# Side-chain swaps in a nanobody against UPF0122 protein DCR62_05325

The starting design was a 115-residue nanobody (VHH) modelled against a largely helical site on UPF0122 protein DCR62_05325, from the Terrabacteria group. All structures and outcomes here were predicted by computation, and none came from an assay.

Target sequence, possibly one domain of the protein: MMNQNLEKKNHYNILYSYYQDLLTEKQKEVFENYYFEDYSLSEISLALKVSRNAIWDLLKKVERNLDNYENKLHLYQKNINLNKQLDLLKKYVNPEGLKIIEKIKEME

Starting nanobody: QVQLVESGGALVQPGGSLRLSCAASGFISSAVVIRWYRQAPGKEREWVAGMRVRTGSTSYEDSVKGRFTISRDDARNTVYLQMNSLKPEDTAVYYCNVLKRGDYWGQGTQVTVSS

Numbering runs sequentially along each chain, without an antibody scheme. The nanobody's CDR1 rested on the target's Y16, S17 and F36, while CDR2 made polar contacts with target E32, N33 and E37. CDR3 lay along target N13, I14, S17 and Y18, also reaching F36 and E108. Each step modified the baseline, meaning the best design up to that point.

## Step 1: R52K

In CDR2, R52 formed salt bridges with the target's E32 and E37 and hydrogen-bonded to its N33. Lysine was inferior by the score and was dropped. No reliable binding pose emerged. Since the positive charge was retained, the missing feature was probably arginine's broad, flat end, which can span several neighbours.

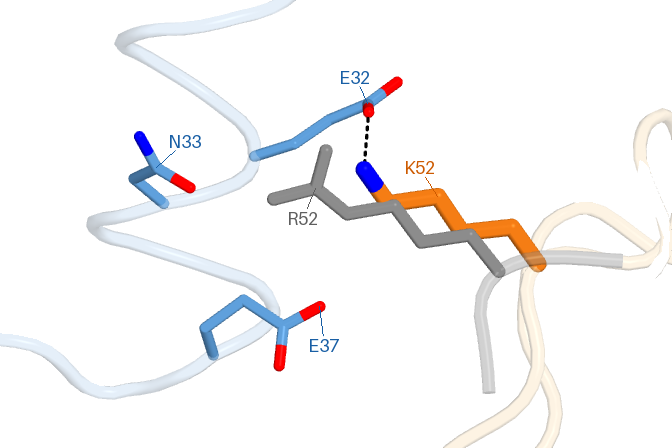
R52K beside target E32, N33 and E37, with the old side chain gray, the new one orange and target residues blue. Only one of the repeated predictions is pictured each time, with dashes for its possible hydrogen bonds; the text counts only contacts that most of the models share.

## Step 2: V33A, R101K and D103L

V33 in CDR1 touched the target's F36. In CDR3, R101 hydrogen-bonded with target S17 and lay against Y18 and E108, while D103 touched target I14. The trio was predicted to be advantageous and became the baseline.

A33 still met target F36, K101 kept the bonds to S17 but left E108, and L103 covered both N10 and I14. Leucine is a more natural neighbour for isoleucine than aspartate is, although no swap could be credited individually.

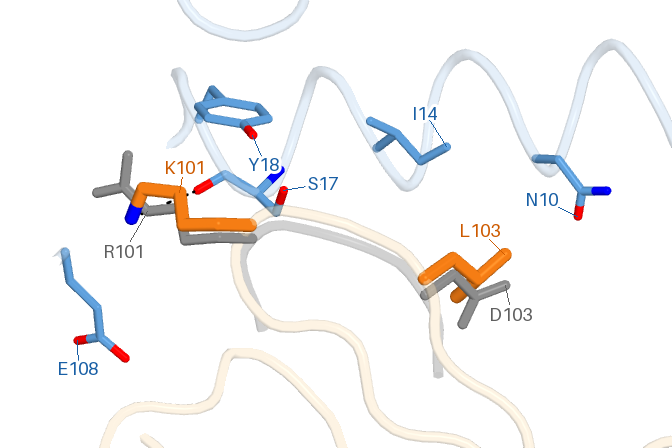
R101K and D103L with target N10, I14, S17, Y18 and E108.

## Step 3: L99K

CDR3's L99 nestled among the target's N13, S17 and F36. Lysine there was predicted to be severely damaging, and leucine stayed. The model could not place this variant with confidence. A likely cause was pushing a charge into a sheltered spot beside an aromatic ring.

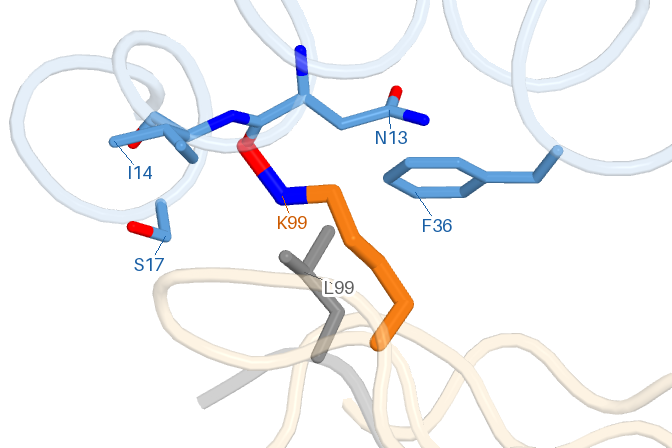
L99K among target N13, I14, S17 and F36.

## Step 4: S59N

S59 in CDR2 touched and hydrogen-bonded to the target's E37. Asparagine was predicted to be tolerated, with no real gain, so the baseline stood. N59 touched target E37 without the hydrogen bond, and the binder's K101 lost its backbone bond to target S17. Neither bond appeared essential.

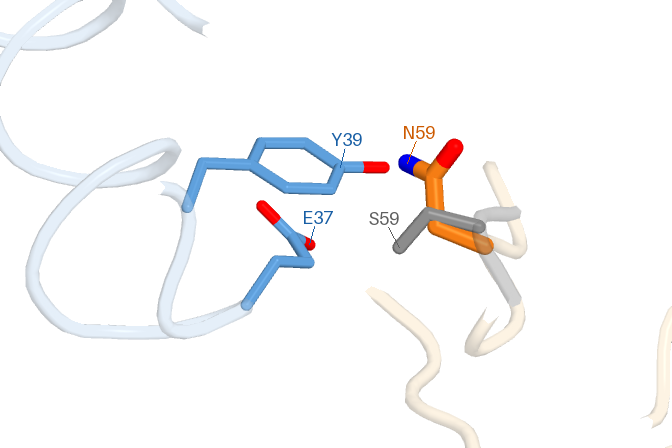
S59N near target E37 and Y39.

## Step 5: K100R

K100 in CDR3 only grazed the target's E106 and E108. By the score, arginine was about level, and it was not adopted. R100 hydrogen-bonded to the backbone of target E108, while the binder's Q1 lost contact with target N83. A bond to an exposed, probably mobile chain end may be worth little.

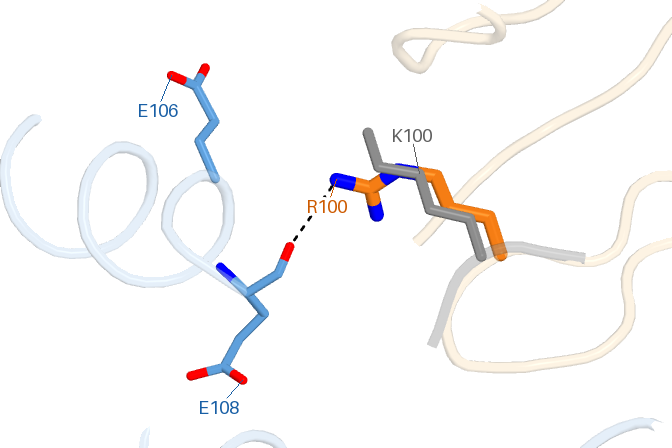
K100R near target E106 and E108.

## Step 6: R35E

This swap reversed the charge of CDR1's R35, which hydrogen-bonded to the target's N13. The variant was superior by the score, and glutamate was carried forward.

E35 formed a salt bridge with target K9, and the binder's framework Y37 gained a hydrogen bond to that lysine and contact with target L6. Replacing a positive charge near K9 with a negative one plausibly explained the gain. It came despite some losses, including the hydrogen bond from binder S59 to target E37.

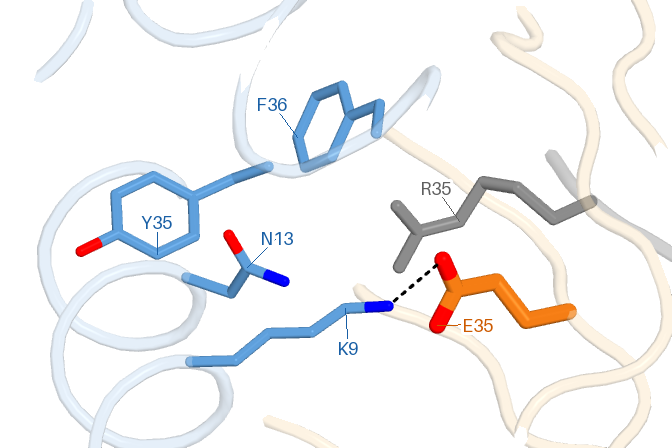
R35E with target K9, N13, Y35 and F36.

## Step 7: G102V

G102 in CDR3 hydrogen-bonded through its backbone to the target's S17. Valine proved far inferior by the score and was discarded. No dependable pose was found. Glycine may let the loop approach the helix closely, or adopt a bend that a side chain would hinder.

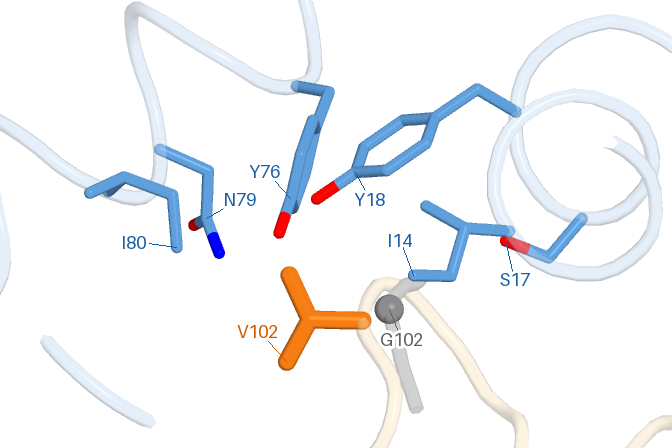
G102V amid target I14, S17, Y18, Y76, N79 and I80.

## Step 8: V32I

CDR1's V32 sat against the target's Y16, S17 and F36. Adding one carbon was predicted to be advantageous, so I32 joined the baseline.

Isoleucine touched target S17 and F36 but no longer Y16. Elsewhere, the binder's K101 regained contact with target E108 and lost a backbone bond to Y18. These contacts did not clearly explain the gain, though the larger hydrophobic side chain may have filled the space better.

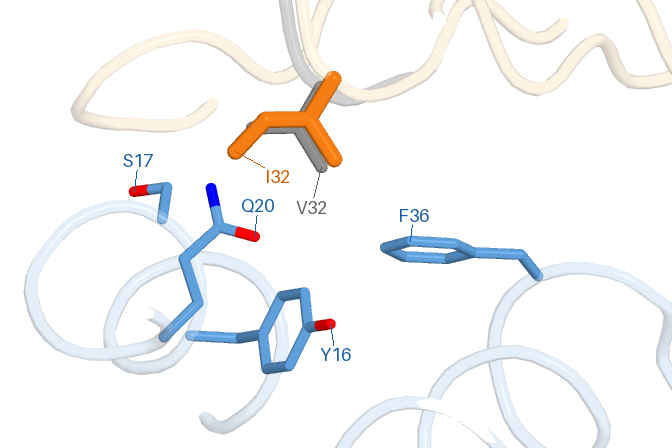
V32I against target Y16, S17, Q20 and F36.

## Step 9: S57R, K100N and G102D

S57 in CDR2 hydrogen-bonded to the target's E37, K100 brushed its E108, and G102 made the backbone bond to its S17. Together the swaps were predicted to be highly damaging, and none was kept.

The nanobody shifted. R57 bonded to target Y39 and D102 to target Y76, while N100 hardly reached I14 and S17. The binder's Q1, Y37 and R52 lost hydrogen bonds to target K105, K9 and N33, respectively. Given step 7, removing the glycine was the leading suspect, though the other swaps could have contributed.

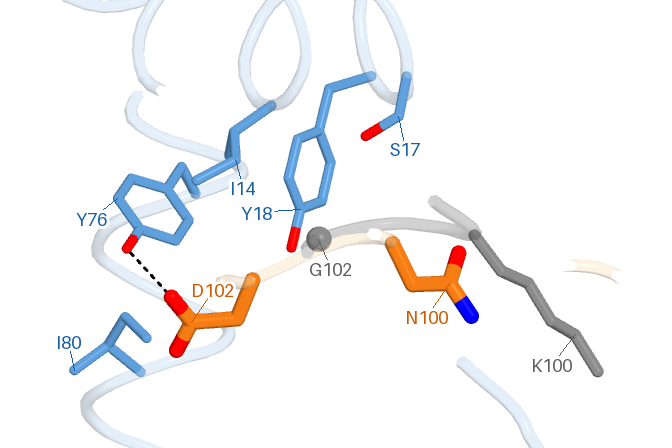
G102D and K100N with target I14, S17, Y18, Y76 and I80.

## Step 10: R52T, S59R and L103R

The binder's R52 spanned target E32, N33, F36 and E37, S59 again had a hydrogen bond to target E37, and L103 covered target N10 and I14. The score put this combination far below the baseline, which was retained.

T52 bonded only to target E37. R59 took over the salt bridge to that glutamate, and R103 hydrogen-bonded to target N10 while still touching I14. However, binder A33 lost target F36, and binder E35 lost its bridge to target K9. The new polar contacts apparently could not offset the wider losses, which could not be assigned to one swap.

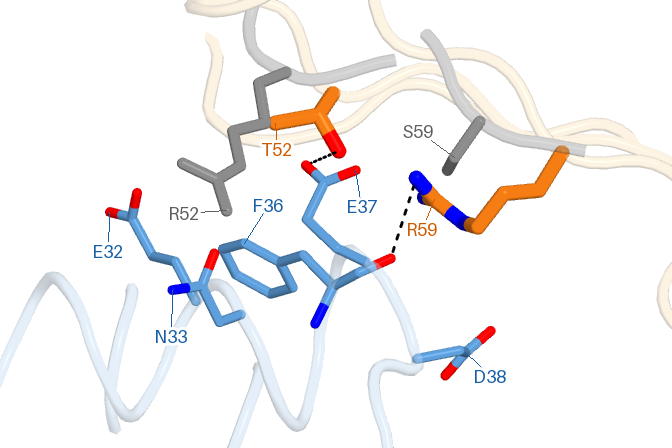
R52T and S59R with target E32, N33, F36, E37 and D38.

## Step 11: I32L, L99R and L103F

The binder's I32 and L99 shared the target's S17 and F36, with L99 also touching N13, while L103 rested on target N10 and I14. The set was predicted to be severely damaging and was rejected. Its placement was too uncertain to yield contacts. A positive charge at position 99 echoed step 3 and may have sufficed, leaving the other swaps unresolved.

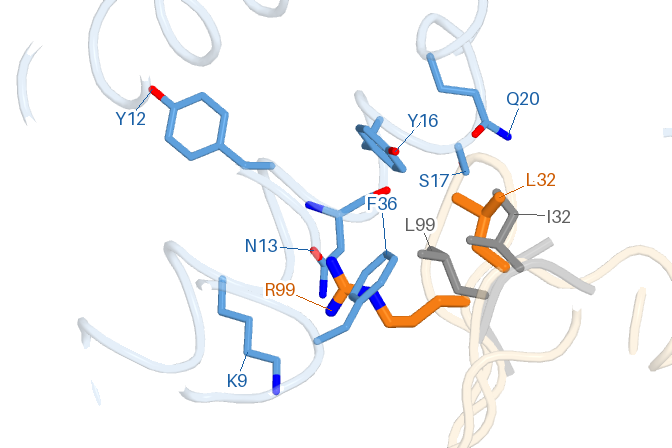
L99R and I32L, with the variant laid onto the earlier design's pose, near target K9, Y12, N13, Y16, S17, Q20 and F36.

## Step 12: S57T

The binder's S57 offered its hydroxyl to the target's E37. Threonine left the score essentially unchanged, and serine remained. T57 made only glancing contact with that glutamate, suggesting that the original hydrogen bond contributed little.

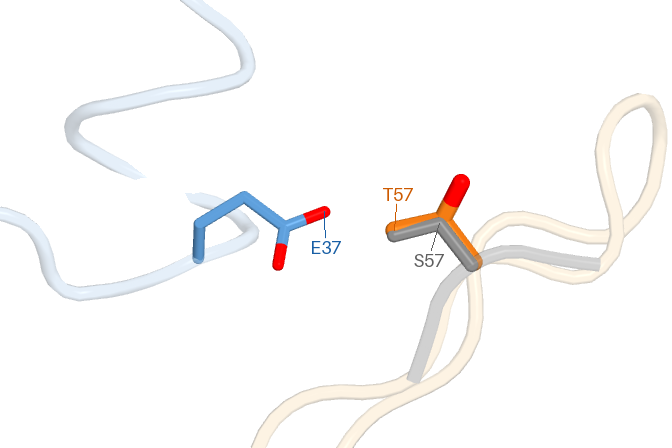
S57T beside target E37.

## Step 13: L99F

Here an aromatic ring replaced the binder's L99, which touched target N13, S17 and F36. The result was markedly inferior by the score and was set aside. The model found no convincing pose. Hydrophobicity alone was evidently insufficient, and the space probably suited leucine's size and shape better than a rigid ring.

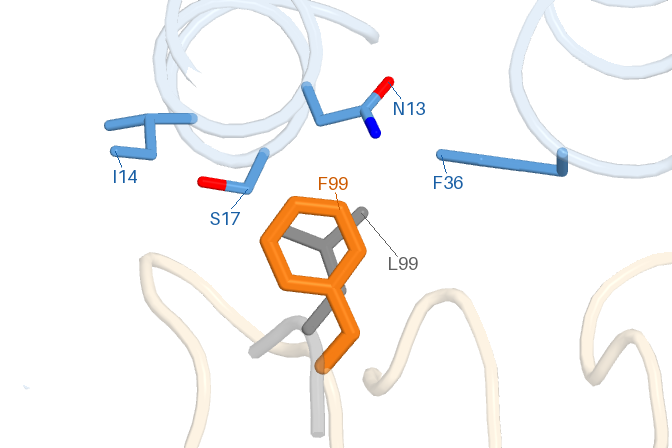
L99F among target N13, I14, S17 and F36.

## Step 14: I32T

The binder's I32 lay on the target's S17 and F36. Threonine was predicted to be damaging, so isoleucine was kept.

T32 touched target Y16 and F36, while the binder's K101 gained backbone bonds to target S17 and Y18 but lost E108. Threonine is branched like valine and isoleucine, so the decline probably reflected less hydrophobic surface beside the aromatic ring.

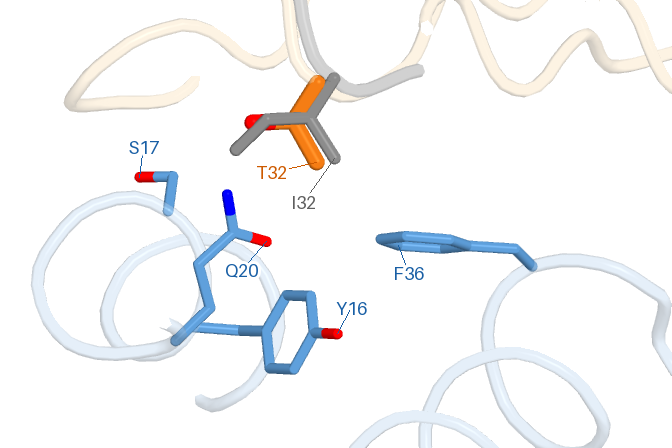
I32T against target Y16, S17, Q20 and F36.

## Step 15: S59N, K101R and L103S

The binder's S59 bonded to target E37, K101 bonded to the backbone of target S17 and touched Y18 and E108, and L103 lay across target N10 and I14. This variant was inferior by the score, leaving the baseline unchanged.

N59 bonded to the backbone of target E37. R101 kept its contacts with target Y18 and E108 but lacked the S17 bond, and S103 bonded to target N10 while touching I14. Because S59N had been tolerated earlier, the CDR3 pair seemed more likely responsible, perhaps through reduced hydrophobic cover of I14.

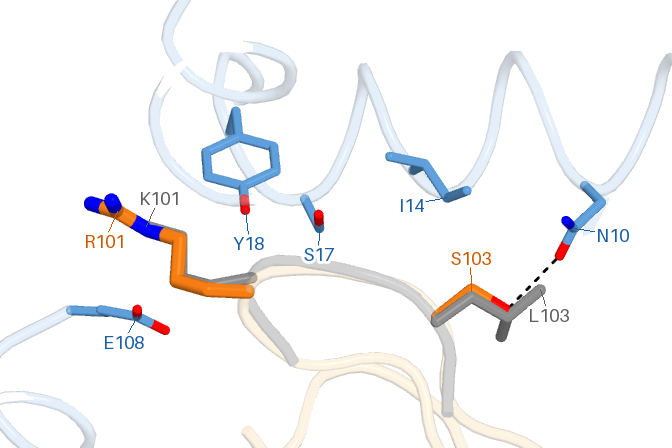
K101R and L103S with target N10, I14, S17, Y18 and E108.

## Step 16: I32L, S57D and G102K

Before these swaps, the binder's I32 touched target S17 and F36, S57 bonded to target E37, and G102 bonded to target S17. The prediction was for heavy damage, and all three were discarded. No trustworthy pose resulted. Losing the glycine was again a plausible cause, and D57 might also have repelled the target's E37.

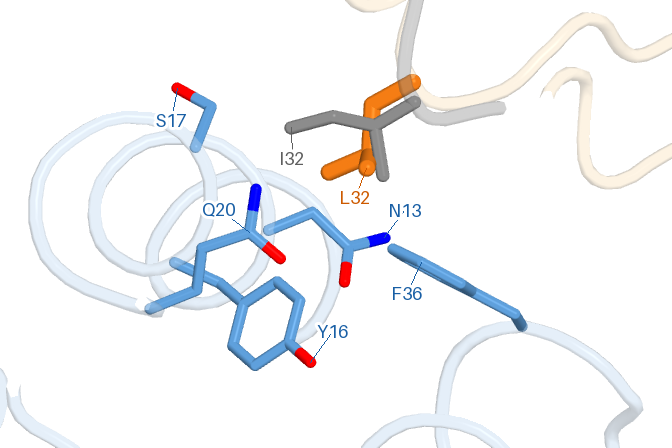
I32L near target N13, Y16, S17, Q20 and F36.

## Step 17: A33V, S57T and L99F

The binder's A33 and L99 both met target F36, with L99 also against N13 and S17, while S57 bonded to target E37. By the score the variant was far inferior, and it went no further. Its pose was unresolved. L99F alone had caused a similarly large decline, whereas S57T had been neutral, so the phenylalanine probably dominated.

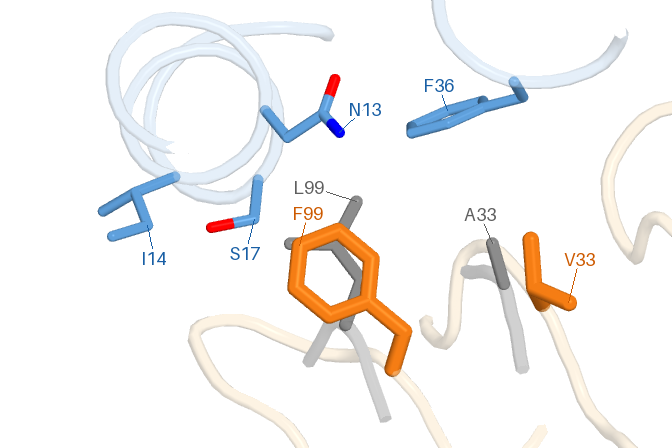
L99F and A33V with target N13, I14, S17 and F36.

## Step 18: R52Y

The binder's R52 bridged to target E32 and E37, hydrogen-bonded to N33 and leaned on F36. Tyrosine was predicted to be tolerated but offered no clear advantage, so arginine stayed.

Y52 hydrogen-bonded to target E32 and still lay against E32, F36 and E37, while the binder's T55 gained a bond to target E37. Considering the lysine result, a broad, flat side chain able to donate a hydrogen bond seemed more important than charge.

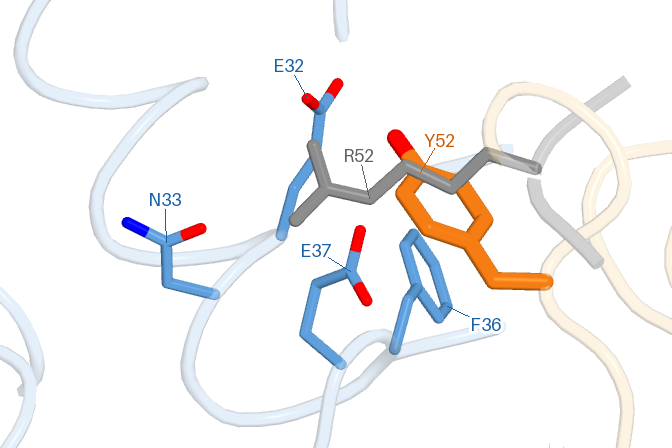
R52Y with target E32, N33, F36 and E37.

## The resulting design

The best design was the baseline from step 8, carrying V32I, V33A, R35E, R101K and D103L. It was far superior to the start by the score, with a confidently predicted interface.

Final nanobody: QVQLVESGGALVQPGGSLRLSCAASGFISSAIAIEWYRQAPGKEREWVAGMRVRTGSTSYEDSVKGRFTISRDDARNTVYLQMNSLKPEDTAVYYCNVLKKGLYWGQGTQVTVSS

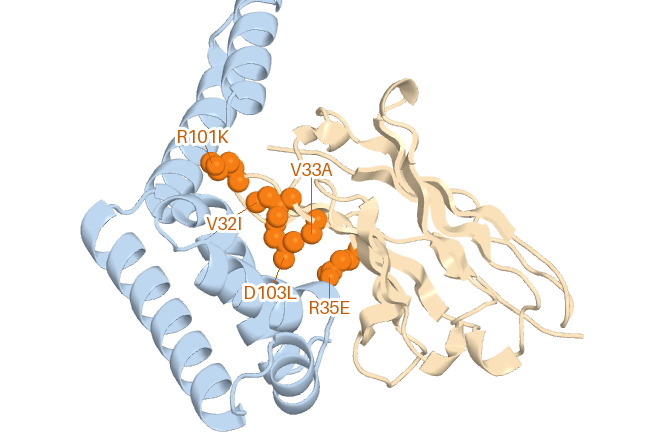
The final complex, with the target pale blue, the binder pale orange and side chains that differ from the start shown as orange spheres.

## What this target wants from a binder

The predictions favored well-fitted aliphatic side chains around the target's S17 and F36, namely isoleucine at binder position 32 and leucine at 99. They also favored glycine at 102 beside target S17, glutamate at 35 facing target K9, and arginine or tyrosine at 52 across target E32, F36 and E37. The binder's A33, K101 and L103 were supported only as a group, while positions 57, 59 and 100 accepted conservative swaps without benefit.

The changes to avoid in the binder, according to the predictions, were a positive charge or aromatic ring at 99, replacement of G102, threonine at 32 and lysine at 52. New hydrogen bonds at the edges did not appear to compensate for disturbing that central fit.